# Mutating a minibinder against a DUF3168 domain-containing protein

The starting design is a 73-residue minibinder that lays a helix, a loop and a strand against its target, a DUF3168 domain-containing protein.

Target sequence: MTDLAGELRAVLLTRLRECEAFSKGVAGAIADQERDEYPFAWVAVTQSVERPELLATVHVWVREGHAAAVQLVQAAQAALSDAPSIKNASIASWSLSHSEFRYDNDHEAQHGIARFLAEFVDCPDSGSTPDQPS

Starting binder: MKTSEELKKEILEYVENAEKNGEWDNIPGLFEIFDDSNSVSVTISYGKDPDVLILDFYFDDGSELRVIFRKLQ

The binder's second helix brings I27, P28, F31 and F34 against the target helix spanning H66 to Q74. In the following loop, D35 and S37 form hydrogen bonds around target H66. The binder's first strand then pairs with a target strand, joining the backbones of V42, I44 and Y46 to target F101, S99 and S97. All structures and effects on binding here come from computation rather than experiment.

## F31→D

What happens when F31, in the binder's second helix, becomes aspartate? The mutant is expected to be a far weaker binder. The phenyl ring sits among target H66, A67, V70 and F101, whereas the aspartate version cannot be placed reliably on the target. Burying a charge in this largely nonpolar patch is probably costly.

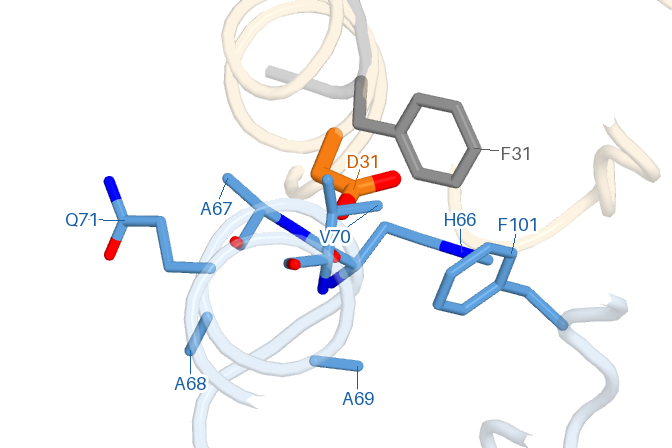
F31→D overlaid on the earlier pose, with the old side chain gray, the new one orange and target residues, including H66, V70 and F101, blue. Throughout, dashed lines are the polar contacts of just the one model drawn; the discussion ignores those that don't recur across predictions.

## F31→M

How does methionine fare at the same position? It is inferior to the starting design by the score. M31 still touches target H66, A67 and V70 but misses F101, suggesting that a flexible nonpolar chain only partly replaces the ring.

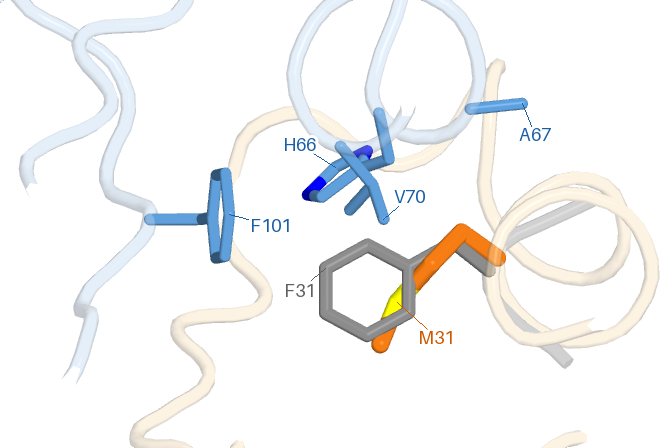
F31→M beside target H66, A67, V70 and F101.

## S37→L

What does leucine do in place of the binder's loop residue S37? Predicted binding is much weaker. S37 makes a backbone hydrogen bond to target H66, and the mutant has no dependable bound arrangement. Leucine has the same backbone groups, so that contact does not explain the drop.

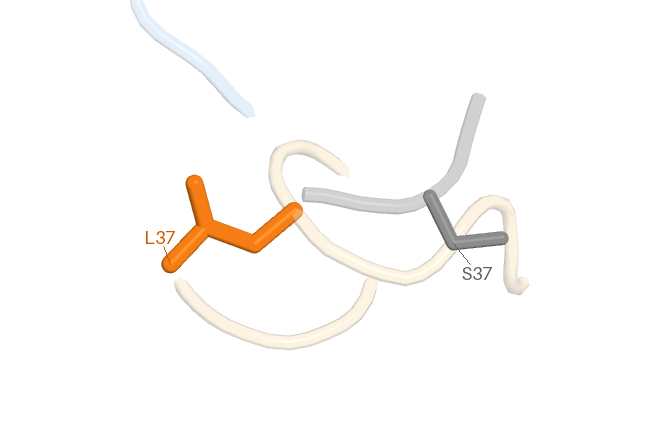
S37→L overlaid on the earlier pose, with no target residue near enough to show.

## I27→Y and Y46→R

What follows from pairing I27→Y in the helix with Y46→R in the strand? A weaker binder is expected. Y27 keeps the contact with target V70 and adds Q74. However, R46 only grazes target S97, where tyrosine pairs backbones and lies along L96, S97 and H98. Binder F34 also loses its hydrogen bond to target H66. The strand losses are a plausible cause, but neither mutation is tested alone.

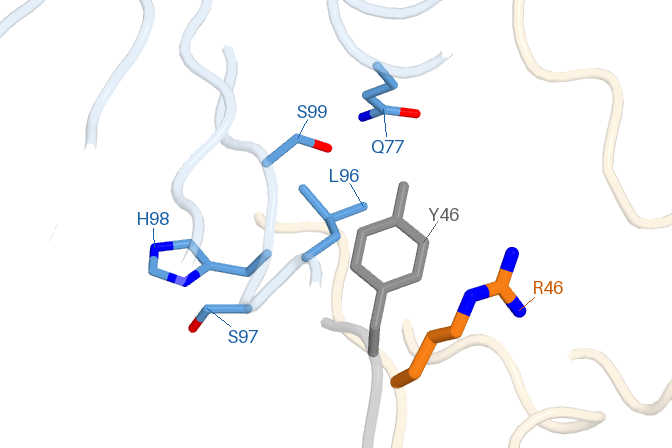
Y46→R with target Q77 and L96 through S99.

## D25→A and I27→V

How does the binder respond to two smaller side chains, D25→A and I27→V? The score is essentially unchanged, and the starting design stays. A25 gives up a marginal contact with target Q74, while V27 meets target V70 as isoleucine does, so little of importance seems to be removed.

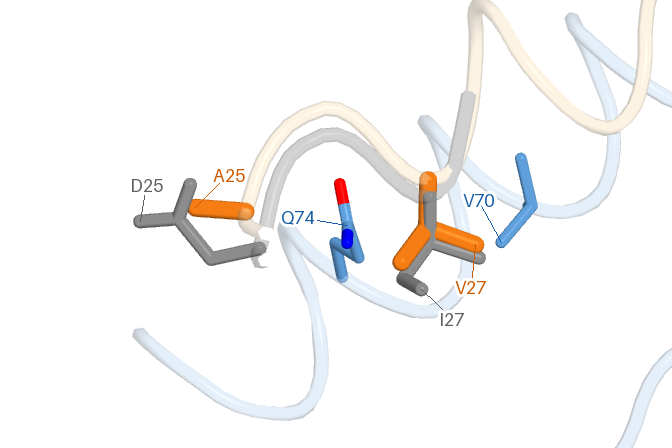
I27→V and D25→A with target V70 and Q74.

## N38→Y

What if the loop's N38 becomes tyrosine? By the score, this mutant is inferior. Position 38 trades its packing against target Y103 for a backbone hydrogen bond to H66. Meanwhile, binder F31 loses touch with target A67, and binder F34 loses its bond to target H66. The larger residue may rearrange the loop at the helix's expense.

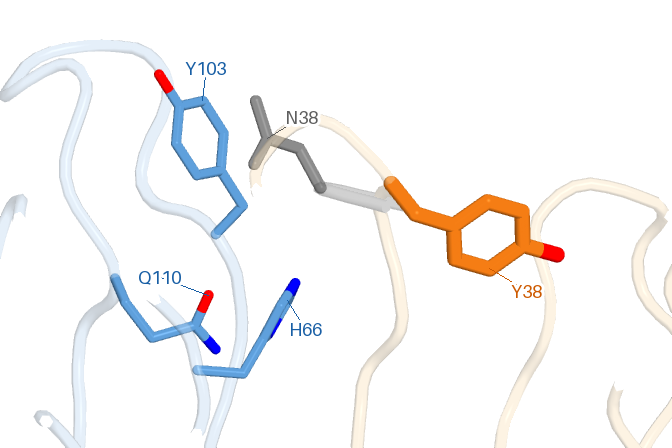
N38→Y with target H66, Y103 and Q110.

## G47→P

What is the effect of proline at G47, just past the binder's first strand? The mutant is expected to be a stronger binder and becomes the best design so far. Neither residue makes lasting contact with the target, so contacts offer no explanation. Proline restricts the backbone far more than glycine and may steady the end of the strand.

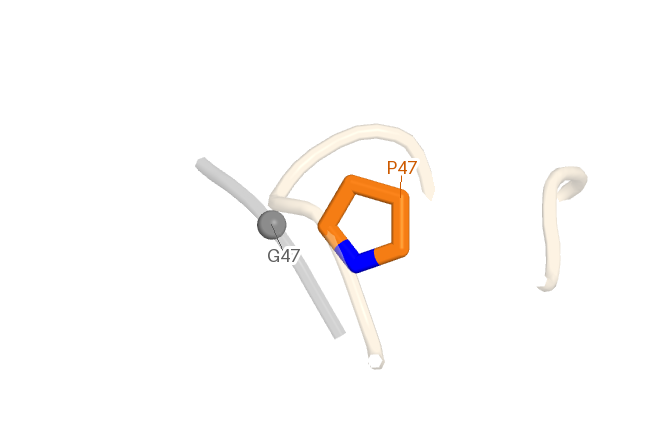
G47→P, with no target residue close enough to draw.

## I27→L and S45→L

With P47 in place, what do I27→L and S45→L bring? The pair is superior by the score, and both are carried forward. L27 retains target V70 and reaches Q74, which binder P28 no longer touches. L45, like serine, only brushes target S97 and H98. Leucine may fit the helix interface better, although the gain cannot be assigned to either mutation.

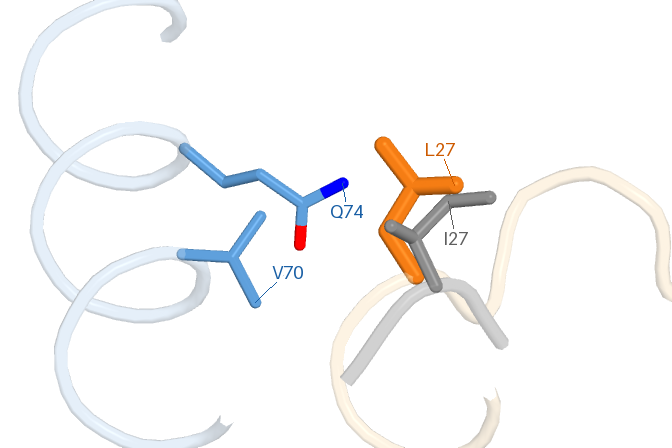
I27→L beside target V70 and Q74.

## P28→V

Does it matter if the helix's P28 becomes valine? Predicted binding stays about level, and proline is retained. P28 rests on target V70 and Q71, while valine touches only Q71. That V70 contact appears dispensable, perhaps because binder L27 and F31 also cover it.

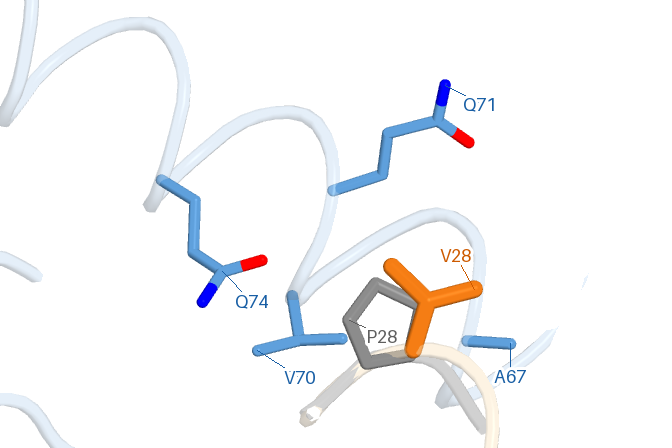
P28→V with target A67, V70, Q71 and Q74.

## F34→E

How does glutamate compare with the helix's F34? It is far inferior by the score. E34 still touches and hydrogen-bonds to target H66, but binder L27 and P28 both lose target V70, and binder F31 loses target F101. The F34 ring may therefore help seat the whole helix.

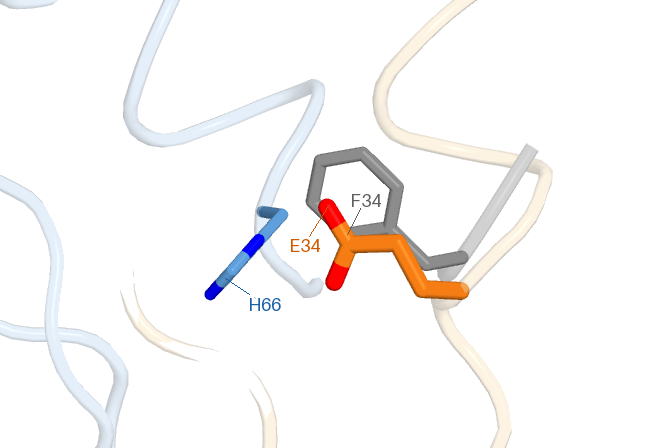
F34→E beside target H66.

## F31→M and E32→Y

What happens when F31→M comes with its neighbor E32→Y? The combination is expected to bind more weakly than the best design so far. Y32 packs against target A67, which glutamate hardly reaches, but M31 again misses target F101. A backbone bond to target H66 also shifts from binder S37 to V40. The added contacts apparently do not make up for the lost ring.

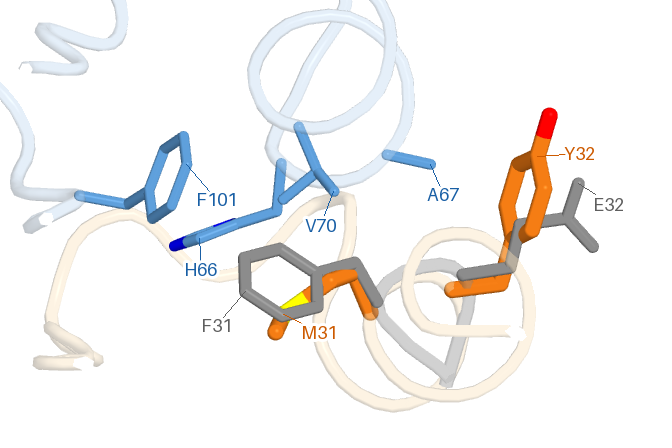
F31→M and E32→Y with target H66, A67, V70 and F101.

## V42→K

What comes of lysine at V42 in the binder's strand? The prediction is a weaker binder. Valine now packs against target F101 as well as pairing with its backbone. Lysine instead lies against target E100 and R102, close to the latter's positive charge. Binder T43 and L45 take up backbone bonds to target F101 and S99, suggesting that the strand slips by one residue. Both slippage and repulsion may contribute.

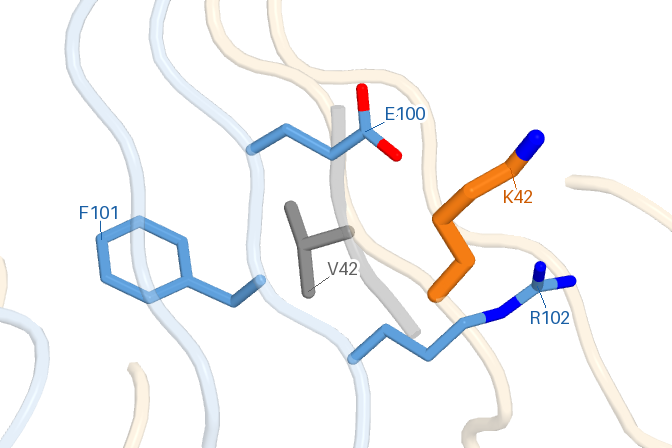
V42→K with target E100, F101 and R102.

## S37→Y

How does the loop take tyrosine at S37? This mutant is superior by the score and becomes the best design so far. Y37 keeps serine's backbone hydrogen bond to target H66 and adds no contact. The contacts thus leave unexplained why tyrosine helps when leucine, tried on the starting design, does so poorly.

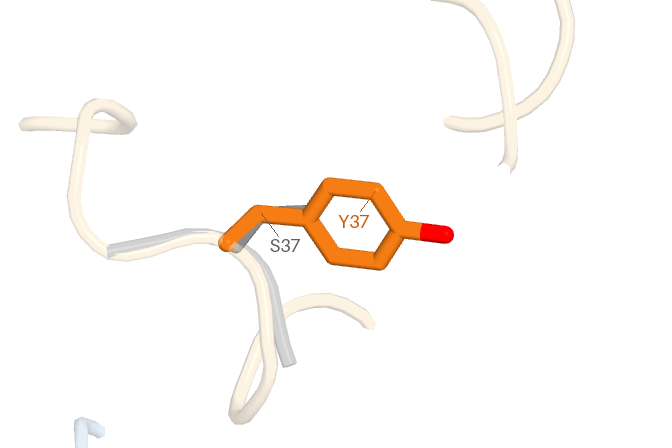
S37→Y, with no target residue within drawing range.

## F31→D on the updated binder

What does F31→D do once L27, Y37, L45 and P47 are present? A far weaker binder is again expected. The ring's contacts with target H66, A67, V70 and F101 give way to a complex that cannot be modelled with confidence. The accumulated mutations evidently do not offset a charge here.

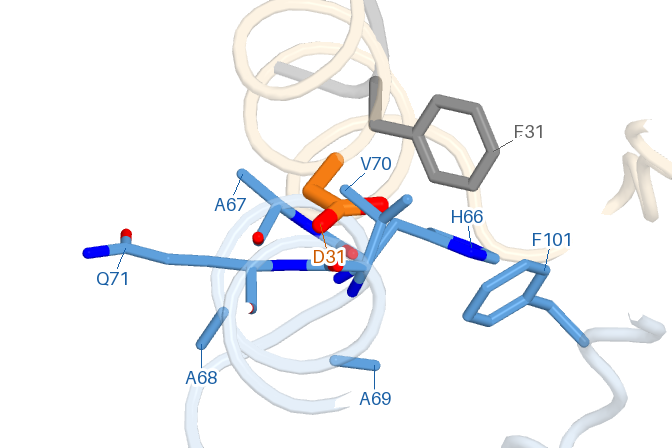
F31→D overlaid on the preceding design's pose, near target H66, A67, V70 and F101.

## V42→S

What about serine at V42? The mutant scores about the same, so valine stays. S42 preserves the backbone pairing with target F101, although it and binder I44 no longer pack against that residue. Binder L27 loses target V70 and Q74, while binder E32 gains target A67. Set beside the lysine result, this suggests that pairing matters more than packing at position 42.

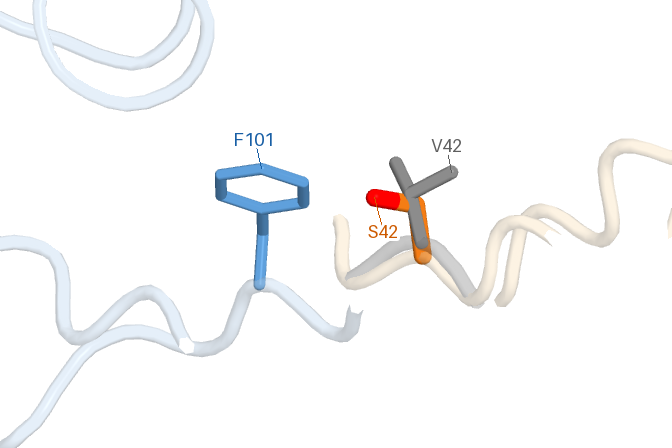
V42→S beside target F101.

## Y46→L

What changes when the strand's Y46 becomes leucine? The design is inferior by the score. In the best design so far, tyrosine hydrogen-bonds to target Q77 and S99 and lies against L96 and H98. Leucine keeps only L96, and binder V42 stops packing against target F101. The site seems to suit a broad ring with a polar tip.

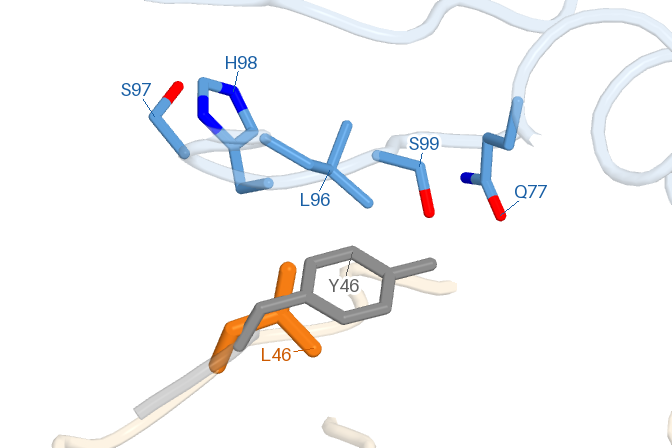
Y46→L with target Q77 and L96 through S99.

## The final design and what the target wants

The best design overall carries I27→L, S37→Y, S45→L and G47→P. It is expected to be a far stronger binder than the starting design, and its interface is predicted with confidence.

Final binder: MKTSEELKKEILEYVENAEKNGEWDNLPGLFEIFDDYNSVSVTILYPKDPDVLILDFYFDDGSELRVIFRKLQ

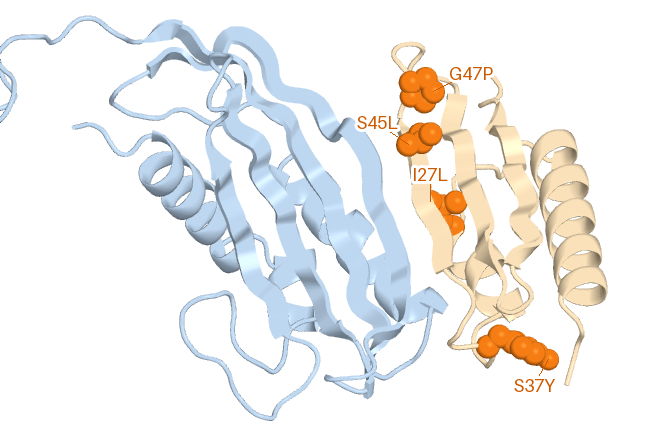
The final complex, with the target pale blue, the binder pale orange and side chains that differ from the start as orange spheres.

The predictions favor a binder that holds the target's helix and strand together through aromatic side chains and backbone pairing. Binder F31 bridges target V70 and F101, binder F34 rests on target H66, and binder Y46 combines packing with hydrogen bonds to target Q77 and S99. Binder positions 42 and 44 pair with the target strand, and either valine or serine serves at 42.

In the binder's loops, the predictions favor keeping N38 against target Y103, with tyrosine at 37 and proline at 47, although contacts explain neither of the last two. Leucines at 27 and 45 are favored as a pair, and position 28 tolerates valine. The changes to avoid are acidic residues at 31 or 34, loss of the ring at 31 or 46, lysine at 42 near target R102, leucine at 37 and tyrosine at 38.